Designing a minibinder for ribosomal protein uS5

An arginine on a strand of small ribosomal subunit protein uS5, from the Patescibacteria group, offers a binder a charged foothold beside a patch of leucines. This protein is our target, and the starting design is a helical minibinder of 86 residues.

Target sequence: MGRREKPEYEQKLLNLARVTRVVKGGRRFRFRATLVIGNRKGKVGVGVAKGSDVSDAIQKAFNDAKKNLVTIQLAGSTISHDIAAKLGSARVILKPASEGRGIIAGGAVRSVVHLLGVKDIVSKSLGASNPLNVARVTVKALLKLKAPRKKLTNDQQPTTNDQSKEEVKV

Starting binder: MSEEERKEMAKLLEWTYEIATEAIRLYNWIIANDPNATKNQGYIELVKRFNELAEILDKMDEMTPEEVRRKLEEIKRKLEETAARQ

The two are predicted to dock like this:
Amino acid sequence: MGRREKPEYEQKLLNLARVTRVVKGGRRFRFRATLVIGNRKGKVGVGVAKGSDVSDAIQKAFNDAKKNLVTIQLAGSTISHDIAAKLGSARVILKPASEGRGIIAGGAVRSVVHLLGVKDIVSKSLGASNPLNVARVTVKALLKLKAPRKKLTNDQQPTTNDQSKEEVKV
Amino acid sequence: MSEEERKEMAKLLEWTYEIATEAIRLYNWIIANDPNATKNQGYIELVKRFNELAEILDKMDEMTPEEVRRKLEEIKRKLEETAARQ
């Protein structure tokens, strides 16, 4: 197959660090890459990996991000409701924004929501945090968004046999 | 380092990662479109750009904003040349 095609997922490098290893015969360097990938259509993933050189680390981090992909239901250009999450010392709050407001987010939060396909959102990132934890906590918050309904014609009240429980329910 | 230099360095750090992201985009395009990607000249040049970017990130604390900017401008130019040949 020699045809040209665009990659399915865009990537953004969040962090690249050189890691020194001491081995027999001297000093060796490895690299750690942290990536966000996404299709701007509701899929986003965060990956991290080490490699023997930069390209190796990036390739492995991409594969890790693909394994961690999630699908998030968007509300047009924004999210459907307020969400928040914590991961270690990293905290994030995300709120819907009207069309044209743009992405009010810093650093890794901006990268995640952008690659997810959000165009309008307000966020606040709290606590001391590295880009990996900020990206991960952002995804954790996004997972709290309501999934699309699986059945469009859900039975309104299919049975009152469930009735022994909730009087509030019809 | 002065407050103004700190602010400029923060912008340069962001630009460093933006350039790296551009490099990754081209890197992934080559891998997807060239069955012999590791021998593609553009791929080989991108590996050099990644190593240069990693070095800047590792040594940024020891550099002035002008030194960082100059290196990033050169990397960006080389990246654009690589992209044009693809």

Every structure and binding effect here is a computational prediction, with no experiment behind it.

At the start, the binder's first helix lays Y17, T21 and I24 along the target strand running from Q11 to N15. On its second helix, F50 rests against the target's helical V54, S55 and I58, while D58 forms a salt bridge with that arginine, target R18. Each trial alters the best design so far, called the parent sequence.

Trial 1. Q: Binder N28 only grazes target Q11. What does N to R at position 28 do? A: It is predicted to boost binding greatly, and the change is kept. R28 lies against target F62, probably because arginine is long enough to reach the aromatic ring and its flat, charged tip suits such a surface.

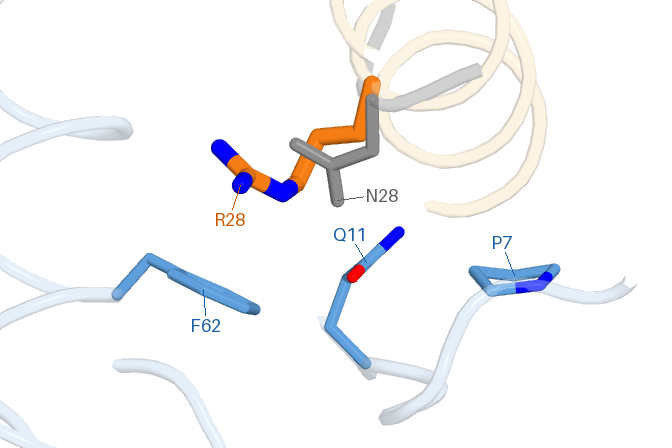
N to R at position 28, with the old side chain gray, the new one orange, and target P7, Q11 and F62 blue. Dashes in these pictures mark polar contacts in a single prediction; some don't hold up in repeat predictions, and the text doesn't count them.

Trial 2. Q: Binder T21 touches target K12 and hydrogen-bonds to the L13 backbone, while binder A32 has no lasting contact. What about T to S at position 21 with A to L at position 32? A: Predicted binding is stronger, and both changes enter the parent sequence. S21 retains the hydrogen bond, L32 settles against the target's E5, K6 and P7 loop, and binder N33 bonds to the E5 backbone. Engaging the loop may outweigh the lost packing on target K12 and F31, though neither change is tested alone.

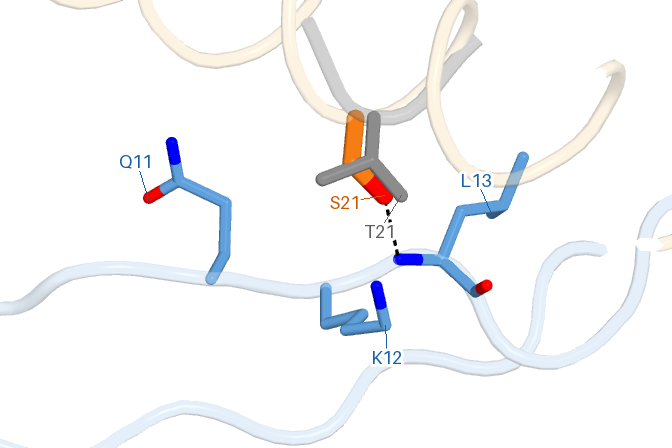
T to S at position 21, beside target Q11, K12 and L13.

Trial 3. Q: Binder W29 brushes target E5 and P7. Does W to Y at position 29 matter? A: Predicted binding is essentially unchanged, so W29 stays. Y29 leans on target R4, suggesting that either aromatic ring can sit by this loop.

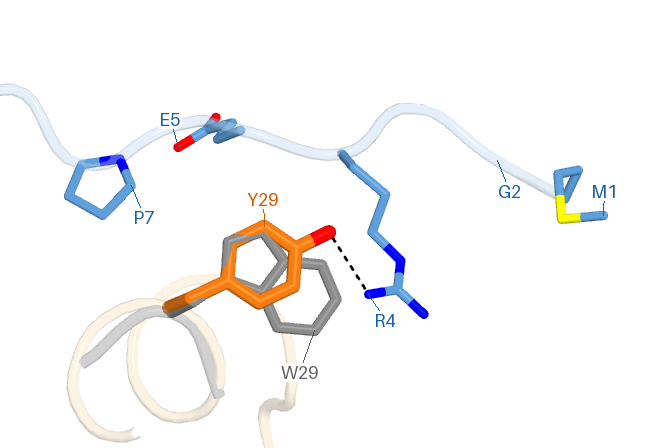
W to Y at position 29, near target R4, E5 and P7.

Trial 4. Q: Binder F50 covers target V54, S55 and I58, and binder N51 just reaches V54. What follows from F to L at position 50 and N to I at position 51? A: Predicted affinity is much lower, and the pair is dropped. The binder can no longer be placed reliably. Leucine may be too small for the patch the ring covers, but I51 could also be responsible.

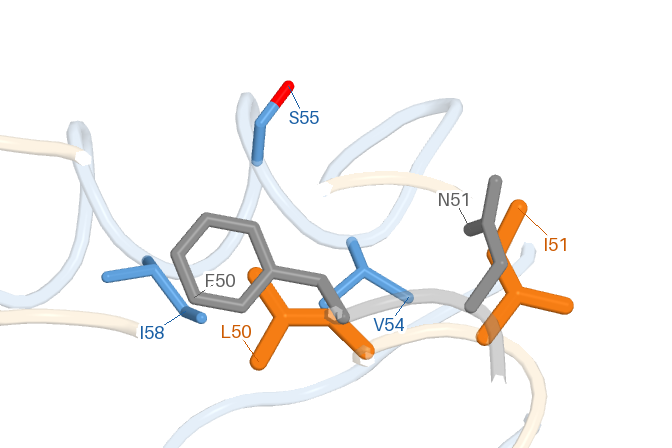
F to L at position 50 and N to I at position 51, with target V54, S55 and I58.

Trial 5. Q: Binder S21 bonds to the target's L13 backbone, and binder L32 sits against the E5 to P7 loop. How do S to D at position 21 and L to E at position 32 fare? A: Predicted binding is reduced, and neither is kept. D21 gains a salt bridge to target K12, but E32 merely skims P7, and binder Y17 and N33 lose their hydrogen bonds to target N15 and E5. A negative charge near E5 plausibly costs more than the salt bridge returns.

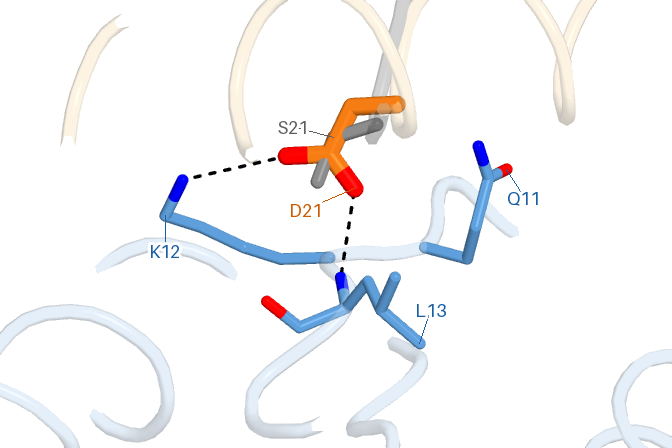
S to D at position 21, with target Q11, K12 and L13.

Trial 6. Q: Binder Y17 lies along target L13 to L16, hydrogen-bonding to N15 and the L16 backbone; binder E18 has no regular target partner. What happens with Y to R at position 17 and E to L at position 18? A: Predicted binding is far weaker, so the parent sequence stands. No dependable arrangement of the complex emerges. Losing tyrosine's ring and hydroxyl is the likelier cause, although the changes are not separated.

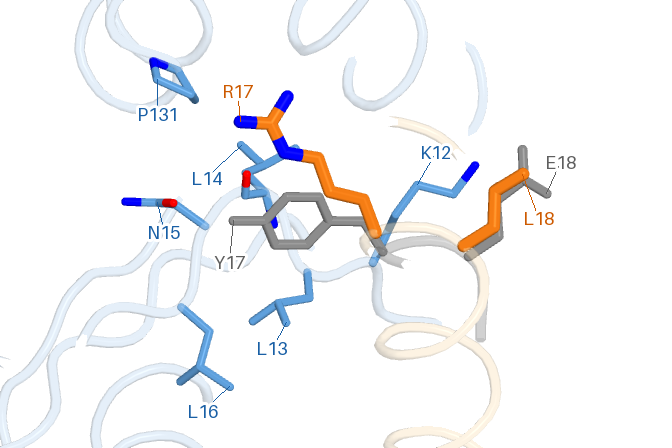
Y to R at position 17 and E to L at position 18, along target K12 to L16.

Trial 7. Q: Binder A20 lightly touches target L13, and binder L32 meets the target loop. What of A to I at position 20 with L to Y at position 32? A: The pair is predicted to diminish binding sharply and is discarded. I20 presses on L13 and Y32 still contacts E5, K6 and P7, so the contacts do not explain the loss.

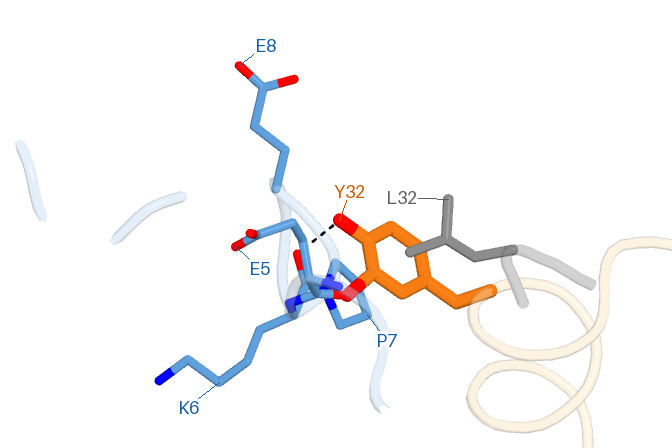
L to Y at position 32, beside target E5, K6, P7 and E8.

Trial 8. Q: L79, on the binder's third helix, makes no sustained target contact. What does L to V at position 79 do? A: Predicted affinity is about the same, and L79 remains. Valine also stays clear of the target, which probably explains the indifference.

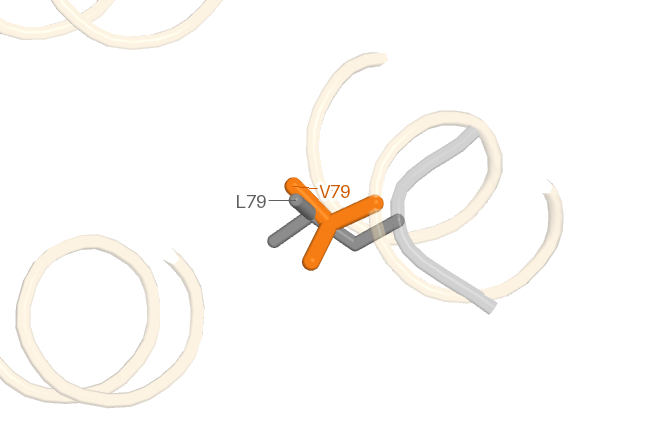
L to V at position 79, with no target residue close enough to draw.

Trial 9. Q: L26, on the binder's first helix, has no persistent target contact. What does L to A at position 26 do? A: Predicted binding is greatly reduced, and L26 stays. A26 does not engage the target either, so the contacts offer no explanation. Leucine may support the binder's own fold.

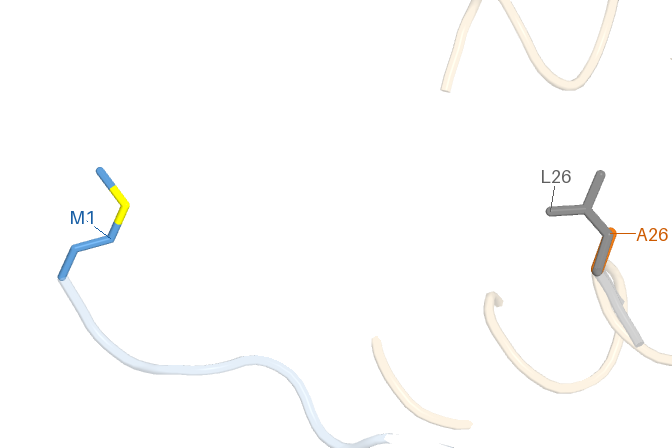
L to A at position 26, with target M1.

Trial 10. Q: Binder R28 hydrogen-bonds to target Q59 and lies on F62, while binder L32 covers the target loop. What comes of R to N at position 28 and L to A at position 32? A: Predicted affinity is far lower, and the reversions are rejected. N28 hardly reaches target Q11, A32 leaves the loop, and binder N33 loses its bond to E5. This supports the idea that the two positions together hold this end of the helix down.

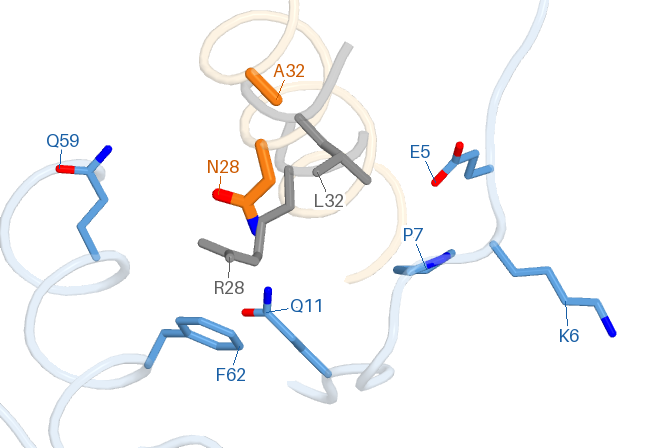
R to N at position 28 and L to A at position 32, with target E5 to P7, Q11, Q59 and F62.

Trial 11. Q: Binder R28 meets target Q59 and F62, and binder L57 rests on target L16. How about R to I at position 28 with L to W at position 57? A: Predicted binding is much weaker, and neither change survives. I28 touches target Q11 and F62, and W57 still meets L16, but the Q59 bond and binder L32's loop contacts disappear. Binder Y27 gains contacts at target S55 and I58, so the binder may have shifted at the loop's expense.

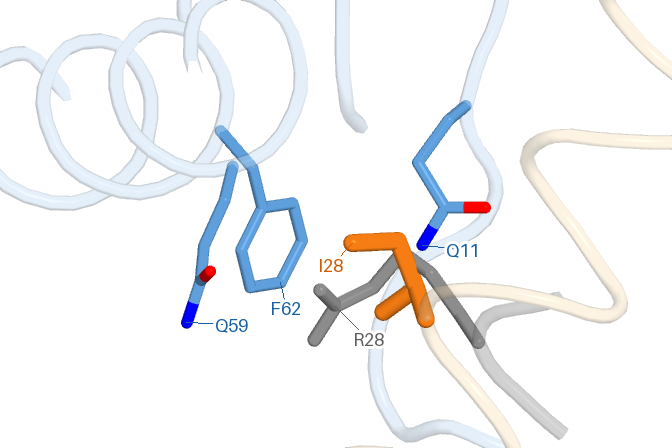
R to I at position 28, among target Q11, Q59 and F62.

Trial 12. Q: Binder S21 bonds to the target's L13 backbone, and binder L57 contacts target L16. What do S to F at position 21 and L to Y at position 57 bring? A: They are predicted to diminish binding greatly and are set aside. The binder's position becomes uncertain. A ring at position 21 may crowd the target strand, though Y57 could contribute too.

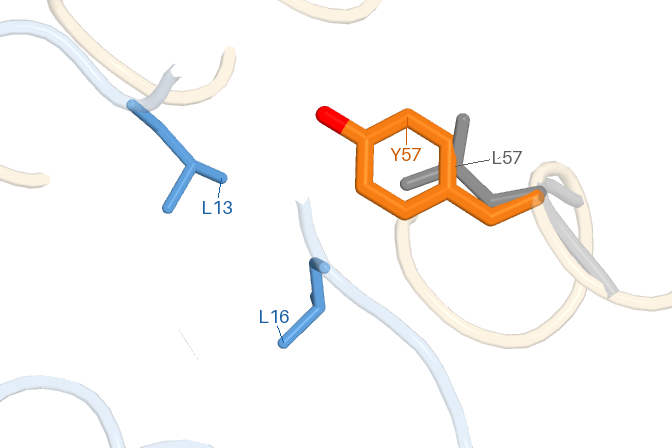
L to Y at position 57, overlaid on the parent sequence's pose near target L13 and L16.

Trial 13. Q: Neither E18 nor A83 of the binder consistently touches the target. What about E to P at position 18 and A to Q at position 83? A: Predicted affinity is much lower, and both are dropped. There is no trustworthy bound structure. Proline lacks the backbone hydrogen a helix needs and may distort this one right beside binder Y17.

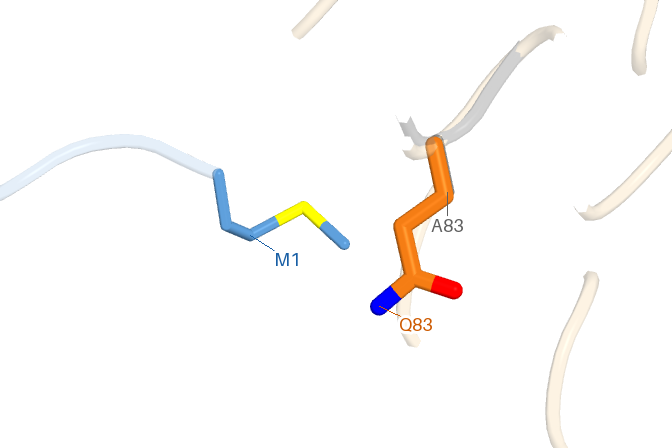
A to Q at position 83, overlaid on the parent sequence's pose near target M1.

Trial 14. Q: Binder I24 nestles among target Q11, L13 and I58, while the binder's terminal Q86 has no stable contact. How do I to K at position 24 and Q to D at position 86 fare? A: Predicted binding is far weaker, leaving the parent sequence in place. No convincing complex forms, most likely because lysine brings a charge into a largely hydrophobic spot, though D86 is not ruled out.

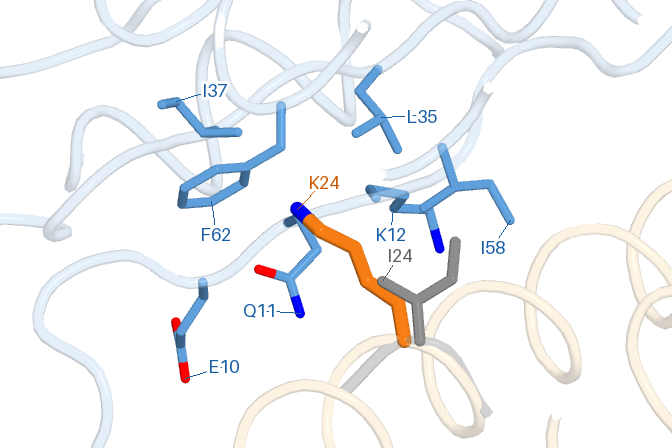
I to K at position 24, overlaid on the parent sequence's pose among target Q11, L35, I58 and F62.

Trial 15. Q: Binder S21 and N33 hydrogen-bond to the target backbone at L13 and E5, respectively. What follows from S to Y at position 21 and N to K at position 33? A: Predicted binding is heavily reduced, and the pair is discarded. The binder finds no clear placement. Both bonds may be disrupted, and a ring at position 21 is again a suspect.

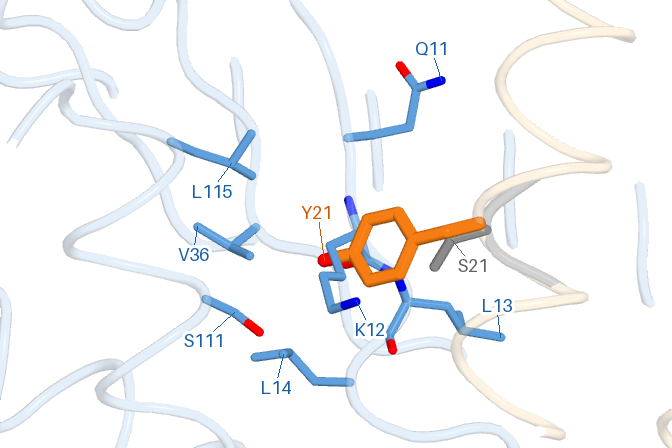
S to Y at position 21, overlaid on the parent sequence's pose beside target Q11 to L14.

Trial 16. Q: Binder E3 has no regular target contact, and binder Y27 leans on target S55. What happens with E to P at position 3 and Y to W at position 27? A: Predicted binding is improved, and both changes are carried forward. W27 spans target S55 and I58, while P3 stays off the interface. The larger ring is the likely source of the gain, although proline, often tolerated at a helix's start, may play a part.

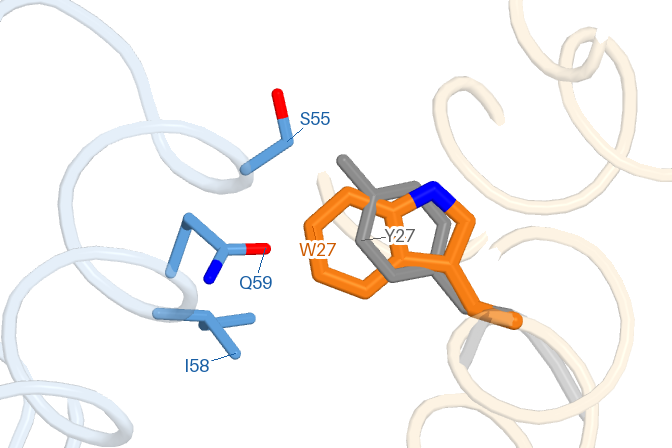
Y to W at position 27, with target S55, I58 and Q59.

Trial 17. Q: Binder L57 sits on target L16, and binder Q86 now brushes target R4. What of L to S at position 57 with Q to H at position 86? A: Predicted affinity is lower, so neither is adopted. S57 hydrogen-bonds to the L16 backbone and binder Y17 gains packing against L16, while H86 makes no lasting contact. The new bond seems a poor exchange for leucine's hydrophobic surface.

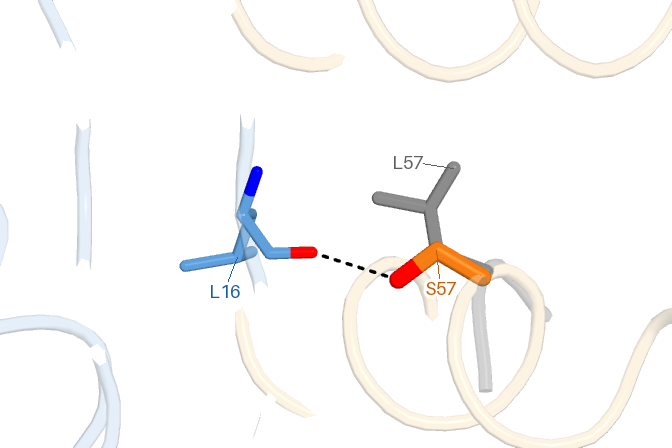
L to S at position 57, next to target L16.

Trial 18. Q: Binder W27 covers target S55 and I58. What does W to L at position 27 do? A: It is predicted to diminish binding strongly, so W27 stays. L27 scarcely reaches S55, and binder F50 loses its own S55 contact, although binder Y17 gains packing on target L16. This single change suggests that the target helix needs a broad ring here.

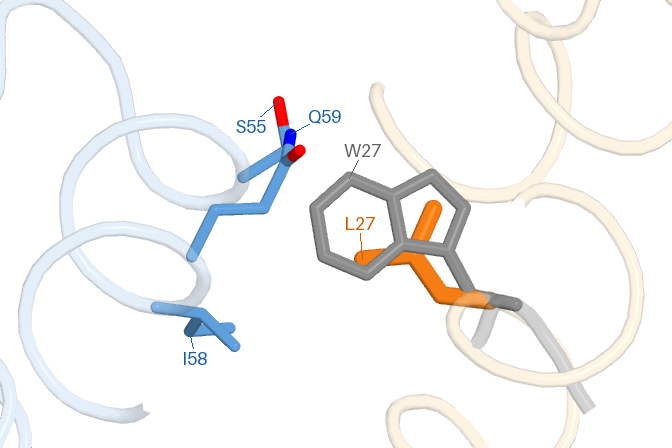
W to L at position 27, beside target S55, I58 and Q59.

The best design comes from trial 16, and its predicted binding is far stronger than the starting binder's. It carries P3, S21, W27, R28 and L32, and its interface is modelled with confidence.

Final binder: MSPEERKEMAKLLEWTYEIASEAIRLWRWIILNDPNATKNQGYIELVKRFNELAEILDKMDEMTPEEVRRKLEEIKRKLEETAARQ

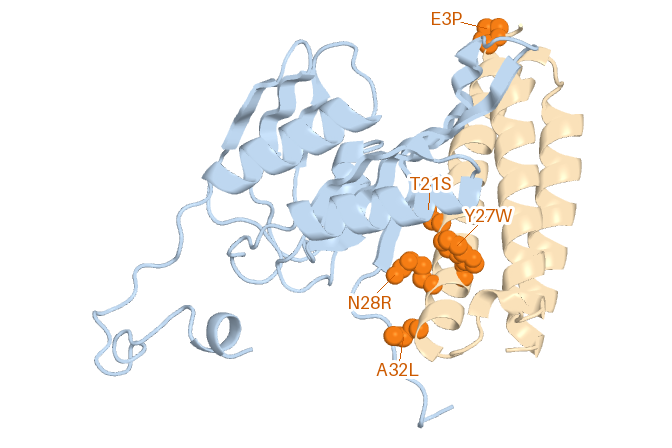
The final complex, with the target pale blue, the binder pale orange, and side chains that differ from the start as orange spheres.

What does this target want? Along its strand, the predictions favor binder Y17 for packing and hydrogen bonds, a small hydrogen-bonding residue at position 21, and hydrophobic I24. Its helix is best matched by aromatic rings at binder positions 27 and 50, with R28 reaching target Q59 and F62. Binder L32 and N33 suit the target loop, while binder L57 covers target L16 and the untested D58 pairs with target R18.

The predictions argue against rings at binder position 21, charges at 17, 24 or 32, smaller side chains at 27 or 50, replacing L57, and proline in mid-helix, though most of these warnings rest on paired changes. They also favor keeping binder L26, even though it lies outside the interface.